# Minibinder variants against a DNA primase/polymerase domain

An arginine on a target loop sat amid the binding site, touched by both of the binder's contacting strands and by its C-terminus. Next to it ran a target strand that paired, backbone to backbone, with the binder's second strand. The target was a DNA primase/polymerase bifunctional N-terminal domain-containing protein, and the binder was a 69-residue miniprotein. All structures and outcomes here were predicted by a model rather than measured, and real binding may differ.

Target sequence: MDTQIGEVNLDWIPLSGIRLGKAGVQFDAVRIDGDAGRCVADLMEELTGGDPGPIVADALGRRPVYFLVPPRSTSHRPWPRVARPFNSGGGRVSYVPVPALSGRTWPLSWRFPPSEADRFVHTPLLNSVAWQLR

Starting binder: SPYDEELVKLKVRFQRQDGTIDEIKVQYYAPKKDLDPASIHATVKQIVDGEVKEEGAPPNVEILSIERE

Predicted complex (target, then binder):
Amino acid sequence: MDTQIGEVNLDWIPLSGIRLGKAGVQFDAVRIDGDAGRCVADLMEELTGGDPGPIVADALGRRPVYFLVPPRSTSHRPWPRVARPFNSGGGRVSYVPVPALSGRTWPLSWRFPPSEADRFVHTPLLNSVAWQLR
Amino acid sequence: SPYDEELVKLKVRFQRQDGTIDEIKVQYYAPKKDLDPASIHATVKQIVDGEVKEEGAPPNVEILSIERE
Repeated sequence: MDTQIGEVNLDWIPLSGIRLGKAGVQFDAVRIDGDAGRCVADLMEELTGGDPGPIVADALGRRPVYFLVPPRSTSHRPWPRVARPFNSGGGRVSYVPVPALSGRTWPLSWRFPPSEADRFVHTPLLNSVAWQLR
Repeated sequence: SPYDEELVKLKVRFQRQDGTIDEIKVQYYAPKKDLDPASIHATVKQIVDGEVKEEGAPPNVEILSIERE
């Protein structure tokens, strides 16, 4: 049973709880910790008119923010040190935590869930914003 | 803080249901509280079973070794 949003099948999003999802095939991710990540998310929301695409926040630890972007979109471009791409390049498979869209997922939550219209965060814009806040 | 994370880079050897021994290199962030061997083993098991299932092979493999790099 896969997670669906409209006619979009999002089988990399778990039905319940939190699951490690593989980056580089169905999505890439960019992690930015703490207040910097939240500031980037705020700017992305502003610049996109309220629909920045899927963004996950973790309330604990370094309070990472994960921006979920199209697969293979984070490779072959530079990222500032504050931003950590996950794309499984270089012979090592990278995993990021992904919460379900509903139910108990704390400490992770969707700051913005994916939608049929905004399935992914726009990678070039995210990259530009991250460099401004580096 | 026990919730602060480390990037864990692992080389994992495992045995498939058909007896074939294979190897995968993986990485993920783990909070410091989850760096004990049992927690790493559970996470690795989930990861490798998932990878084998994606290939169309039978999951529930045997983890032979986990080496942190």

Each mutant was built on and compared with the template, meaning the best design up to that point.

## 1. Q27F

Q27F made predicted affinity much lower. On the binder's second strand, Q27 had lain against target R92 and S94, hydrogen-bonded to S94 and paired its backbone with V93 and Y95. The mutant could not be placed reliably on the target, so no new contacts were available to explain the drop.

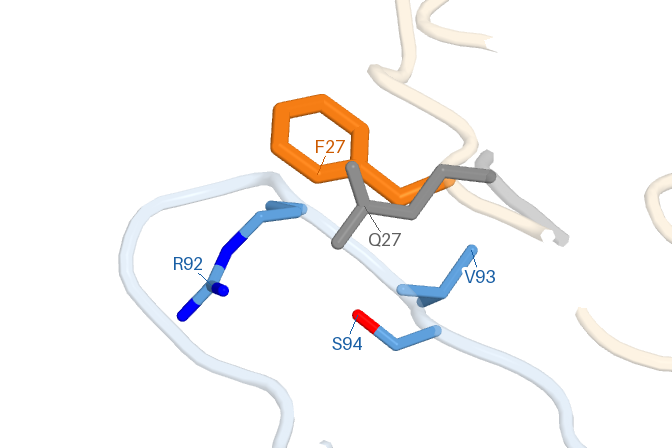
Q27F beside target R92, V93 and S94, with the old side chain in gray, the new one in orange and target residues in blue. Throughout, dashed lines are the polar contacts of just the one model drawn; the discussion ignores those that don't recur across predictions.

## 2. Y29F

Y29F was predicted to be helpful, and the mutant became the template. This second-strand tyrosine had touched target R31, R84 and F86, with a hydrogen bond to R84. Phenylalanine kept R31 and F86 but let go of R84. The hydroxyl may have cost more to strip of water than its bond repaid.

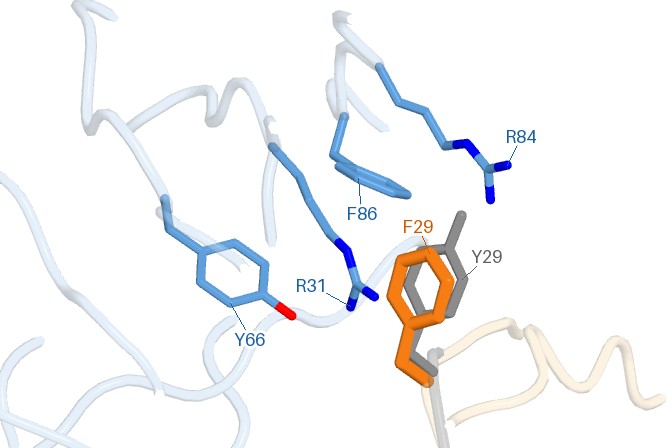
Y29F among target R31, Y66, R84 and F86.

## 3. Q27T

With Q27T, predicted affinity was far lower. Threonine preserved the strand pairing and hydrogen-bonded to target R92, but the bond to S94 disappeared, as did the one from the backbone of binder L10 to R92. The shorter side chain apparently could not stand in for glutamine, despite being polar.

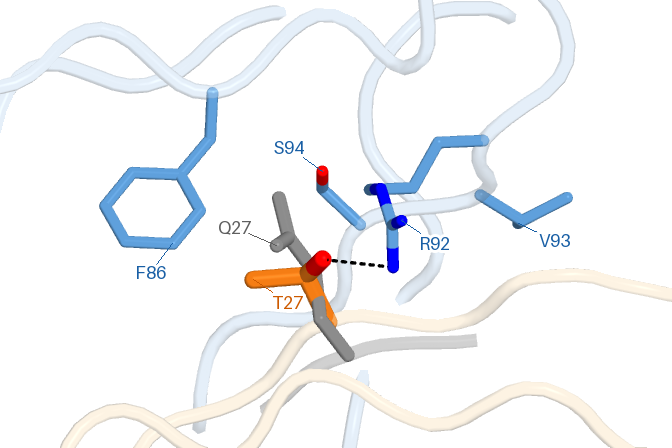
Q27T with target F86, R92, V93 and S94.

## 4. Y28A

Y28A lowered predicted affinity. The tyrosine had extended from the second strand to target L20 and Y95, whereas alanine reached only Y95. Removing the ring probably left part of this hydrophobic patch uncovered.

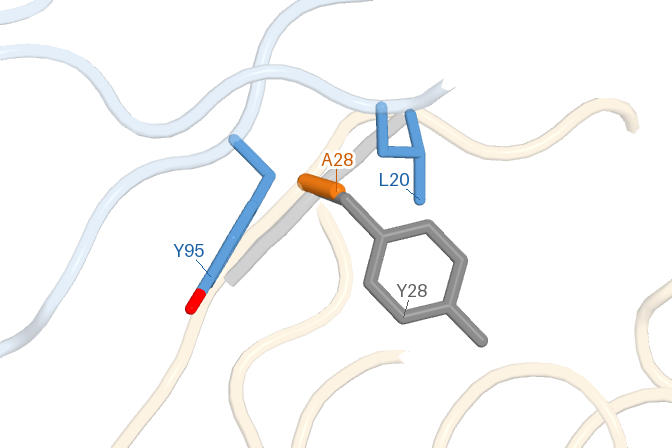
Y28A next to target L20 and Y95.

## 5. Q27V

Q27V was predicted to be very harmful. Valine kept the backbone pairing but had no polar group to offer target S94, and binder K9 and L10 lost their hold on target R92. A new backbone bond from binder K25 to target G91 and a contact from binder V26 to target V93 evidently did not compensate.

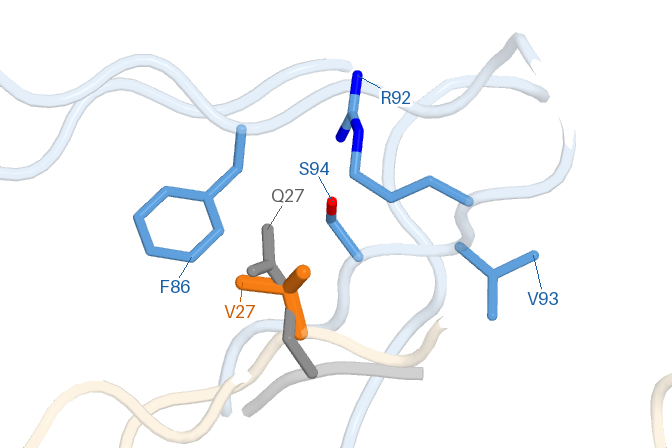
Q27V near target F86, R92, V93 and S94.

## 6. E5D

Predicted affinity was higher with E5D, which joined Y29F in the template. On the first strand, glutamate had formed a salt bridge with target R31 while lying near the like charge of target D58. Aspartate kept that bridge, escaped D58, and gained both a salt bridge and a backbone hydrogen bond to target R62.

Binder D4 also came to touch R62, although the positive binder K32 now lay near it too. The shorter acid seemed to fit this mixed cluster of charges better.

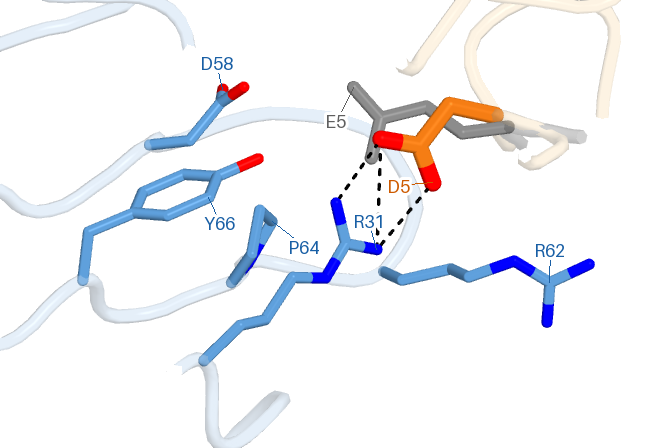
E5D among target R31, D58, R62, P64 and Y66.

## 7. L10W

L10W left predicted affinity about the same and was not kept. This first-strand residue met target R92 through a backbone hydrogen bond both before and after. The large indole added no contact, which probably explained the indifference.

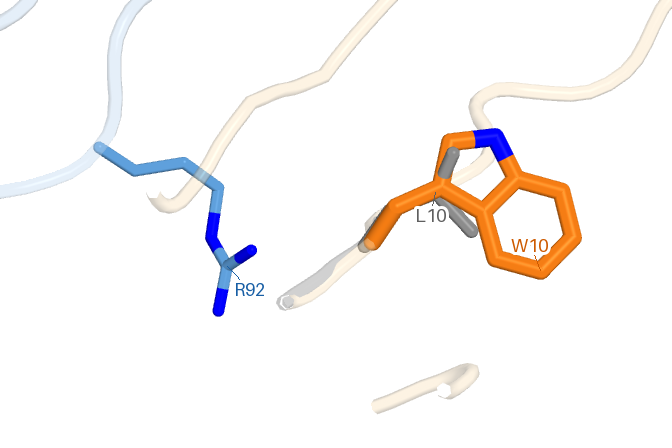
L10W and target R92.

## 8. P31Y/I47L

The double mutant P31Y/I47L had higher predicted affinity and became the template. Binder P31, on the second strand, had made no lasting contact, while tyrosine there hydrogen-bonded to target D58. On the helix, L47 rested against target L20 and Y95 just as isoleucine had. The new bond, the removal of a proline from a strand or a better leucine fit could each have helped, but neither mutation was tested alone.

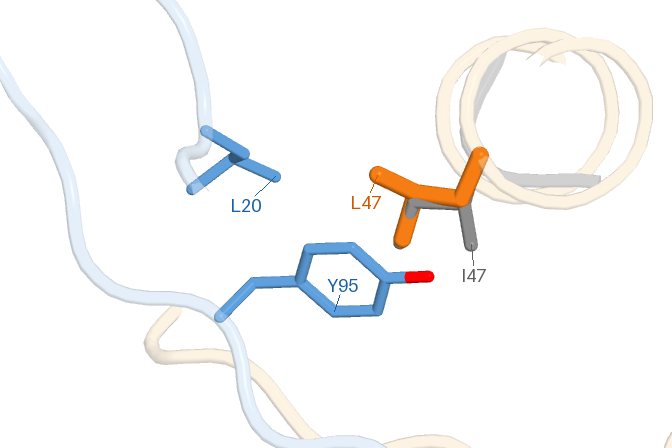
I47L against target L20 and Y95.

## 9. Q27E

Q27E was predicted to be harmless but no improvement, so the template kept glutamine. Glutamate, nearly identical in shape, preserved the strand pairing and the hydrogen bond to target S94. It added a salt bridge to target R92, while binder V26 lost its backbone bond to that arginine. Reaching S94 with a polar group appeared to matter more than charge.

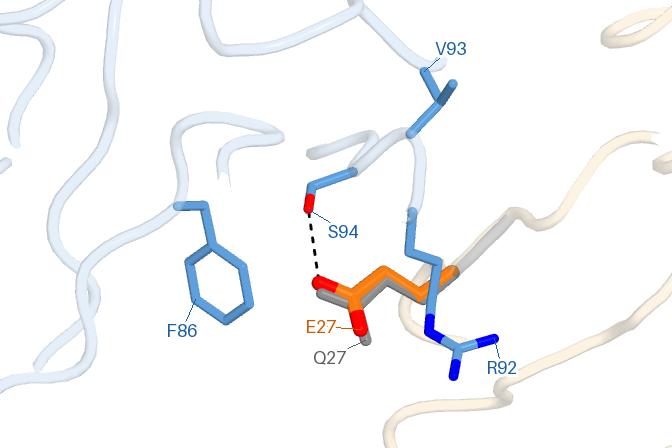
Q27E alongside target F86, R92, V93 and S94.

## 10. I24E/Q27R

I24E/Q27R gave much lower predicted affinity. Binder E24 still touched target V93, as isoleucine had. R27 kept the backbone pairing but lost target S94 and brought a positive charge close to target R92. The binder shifted on the target, and its K9 and L10 came away from R92. Repulsion at position 27 was a plausible cause, though the share of I24E could not be separated.

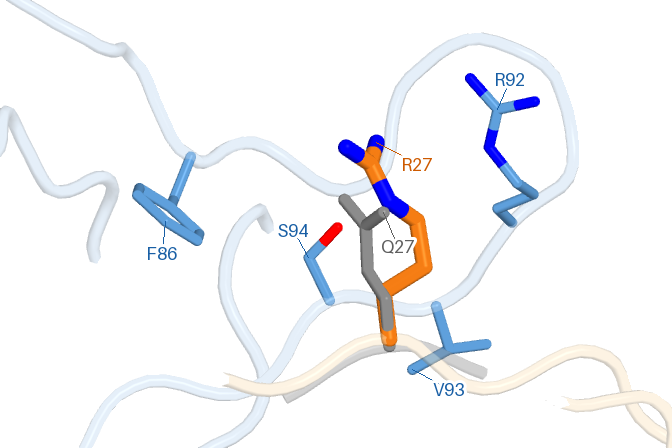
Q27R with target F86, R92, V93 and S94.

## 11. L7F

Predicted affinity was essentially unchanged by L7F, and leucine stayed. In the template, this first-strand residue lay against target F86; phenylalanine only grazed F86 and R84. Binder Y28 gained contact with target Y95, binder F29 lost target Y66, and the backbone bonds from binder L10 and V26 to target R92 dropped out. Those bonds therefore seemed dispensable.

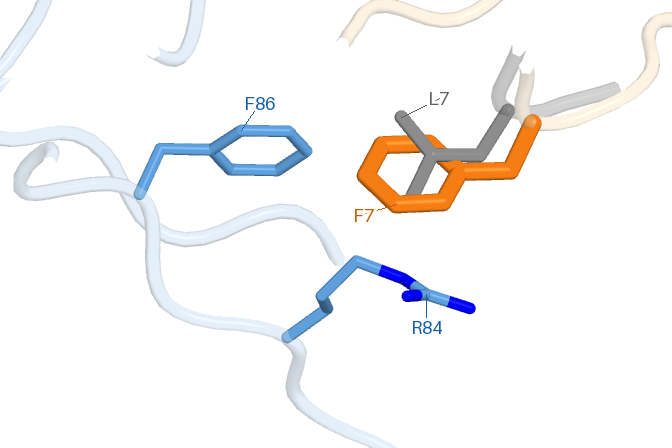
L7F near target R84 and F86.

## 12. E69Q

E69Q was neutral in the prediction and was not carried forward. The binder's last residue exchanged its salt bridge with target R92 for a hydrogen bond. At a chain end that was probably mobile and exposed to water, the charge may have been worth little.

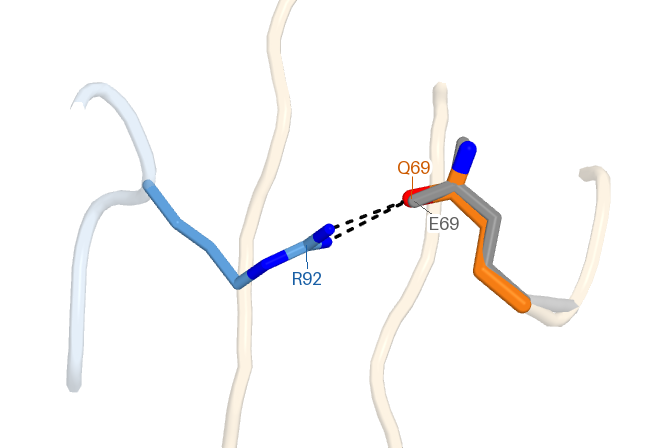
E69Q beside target R92.

## 13. K25R

K25R made no appreciable difference to predicted affinity, leaving the template as it was. Like lysine, arginine lay against target R92 despite their shared charge, and paired its backbone with target V93. Binder V26 lost its backbone bond to R92, again without evident cost.

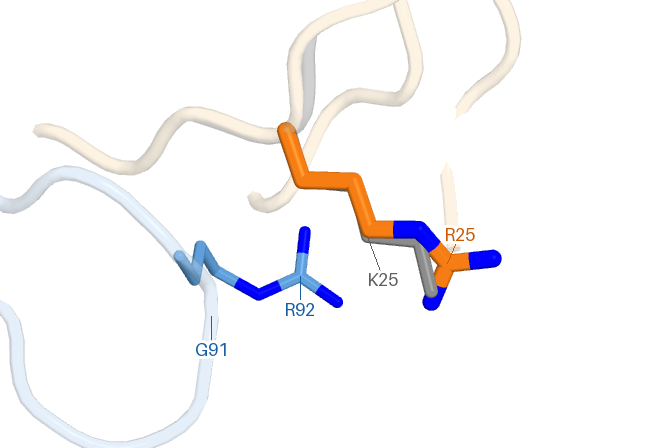
K25R next to target G91 and R92.

## 14. V26W

Predicted affinity fell sharply with V26W. On the second strand, valine had touched target Y95 and bonded through its backbone to target R92. Tryptophan kept both and added target V93, while binder Y28 gained Y95, so the contacts did not explain the loss. So bulky a ring may have strained the binder's fold or the paired strands.

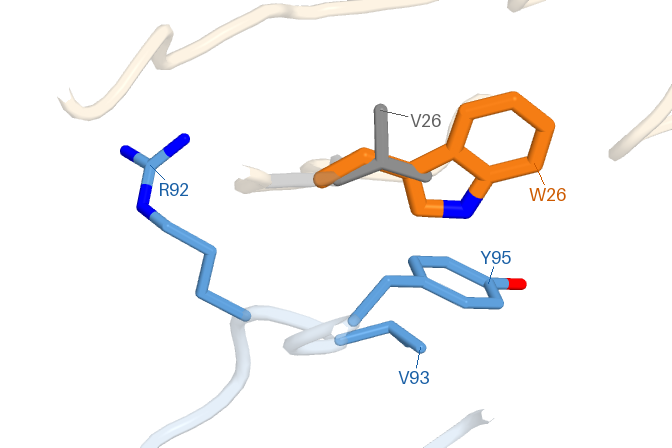
V26W among target R92, V93 and Y95.

## 15. V26L/Y31R

Together, V26L/Y31R were predicted to be harmless, with no gain, and neither was kept. Binder L26 retained the backbone bond to target R92 but lost contact with Y95. The new arginine at binder position 31 replaced the hydrogen bond to target D58 with a salt bridge. Both mutations may have been neutral, or one may have offset the other.

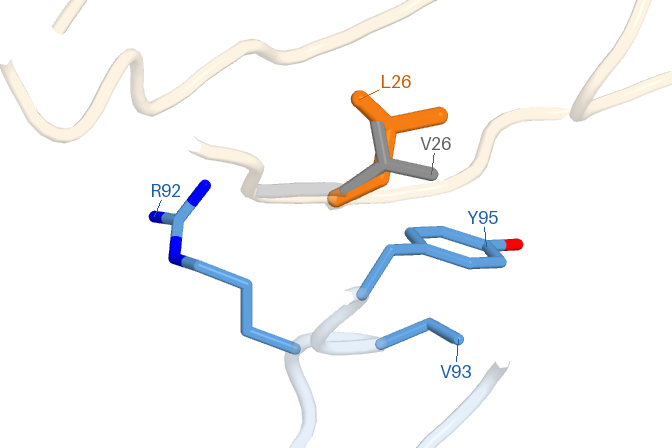
V26L with target R92, V93 and Y95.

## 16. Q27L

The Q27L mutant had lower predicted affinity. Leucine held the strand pairing and reached target F86, but could not hydrogen-bond to S94. Binder L7 lost its own contact with F86, and binder L10 and V26 lost their backbone bonds to target R92. Hydrophobic contact seemed a poor substitute for the polar tip of glutamine.

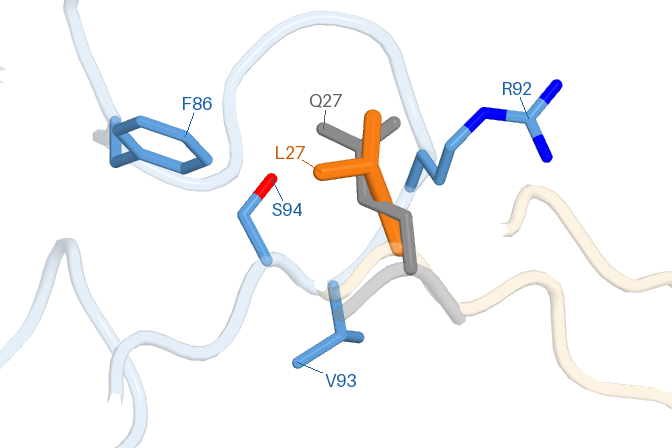
Q27L amid target F86, R92, V93 and S94.

## 17. K25E

K25E was predicted to be harmful. This was despite a salt bridge to target R92 where like charges had been, and another from binder E69 to target R84. Meanwhile, binder K9 came near the positive R84, binder I24 left target V93, and binder L10 and V26 lost their backbone bonds to R92. The wider rearrangement may have outweighed the local attraction.

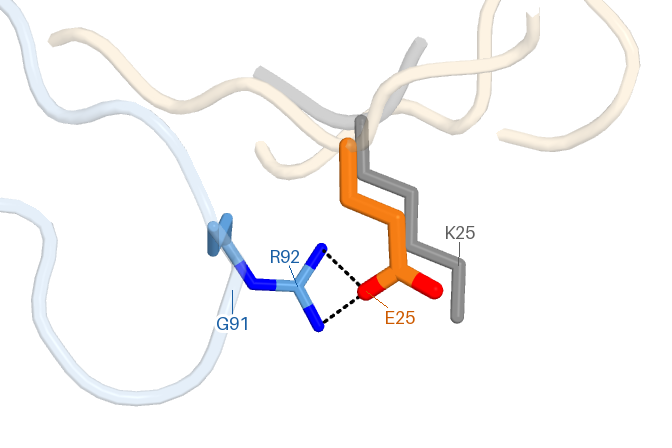
K25E beside target G91 and R92.

## 18. Q27Y

Q27Y brought predicted affinity below that of the template. Tyrosine still lay against target R92 and S94 with the strands paired, but its hydroxyl did not restore the S94 hydrogen bond. Binder K9 and L10 lost R92, while binder E51 gained target V93. The missing S94 bond was again a likely cause, since only glutamate had kept it and only glutamate had been tolerated.

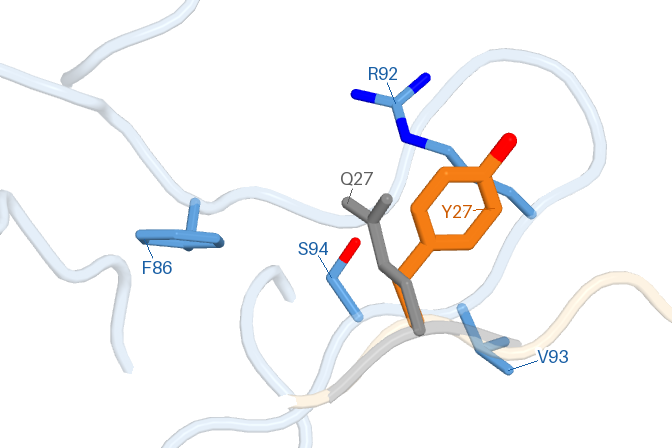
Q27Y near target F86, R92, V93 and S94.

## 19. F29L

With F29L, predicted affinity stayed about level, and the template retained phenylalanine. In this template the ring touched target R31, Y66, R84 and F86, whereas leucine touched only F86. Taken with Y29F, this suggested that a nonpolar side chain against F86 supplied most of the position's value.

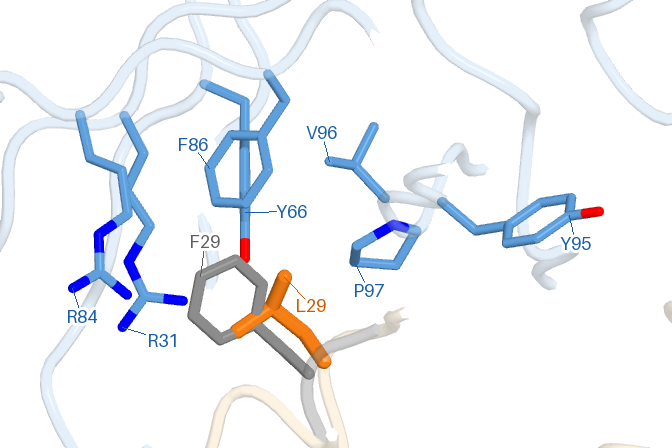
F29L among target R31, Y66, R84, F86, Y95, V96 and P97.

## The final design

The best design was mutant 8, which carried E5D/Y29F/P31Y/I47L. Its predicted affinity was far higher than that of the starting binder, and its interface was modelled with confidence.

Final binder: SPYDDELVKLKVRFQRQDGTIDEIKVQYFAYKKDLDPASIHATVKQLVDGEVKEEGAPPNVEILSIERE

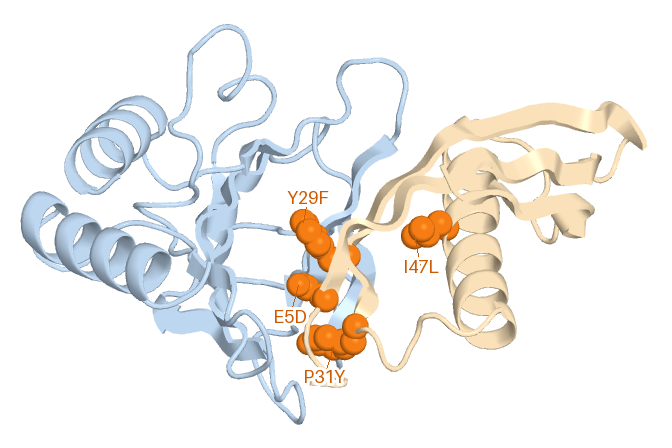
The final complex, with the target in pale blue, the binder in pale orange and the side chains of E5D/Y29F/P31Y/I47L as orange spheres.

## What the target wanted from a binder

The predictions favored a binder strand paired with target V93 and Y95, carrying glutamine or glutamate at position 27 to hydrogen-bond with target S94. Nearby, they favored nonpolar phenylalanine or leucine at binder position 29 against target F86, and tyrosine over alanine at 28 to cover target L20.

Among the charges, they preferred a short acid at binder position 5, bridging target R31 and R62 while clearing D58. Binder Y31, bonded to D58, and L47, against target L20 and Y95, were favored as a pair. Binder E51 and E54 formed salt bridges with target K22 but were never varied, and the substitutions tried at binder positions 7, 10 and 69 mattered little.

The predictions argued against beta-branched, aliphatic or aromatic residues at binder position 27, the I24E/Q27R combination and tryptophan at 26. They also preferred lysine or arginine to glutamate at 25, even beside target R92: a new salt bridge to that arginine did not raise predicted affinity from either 25 or 27.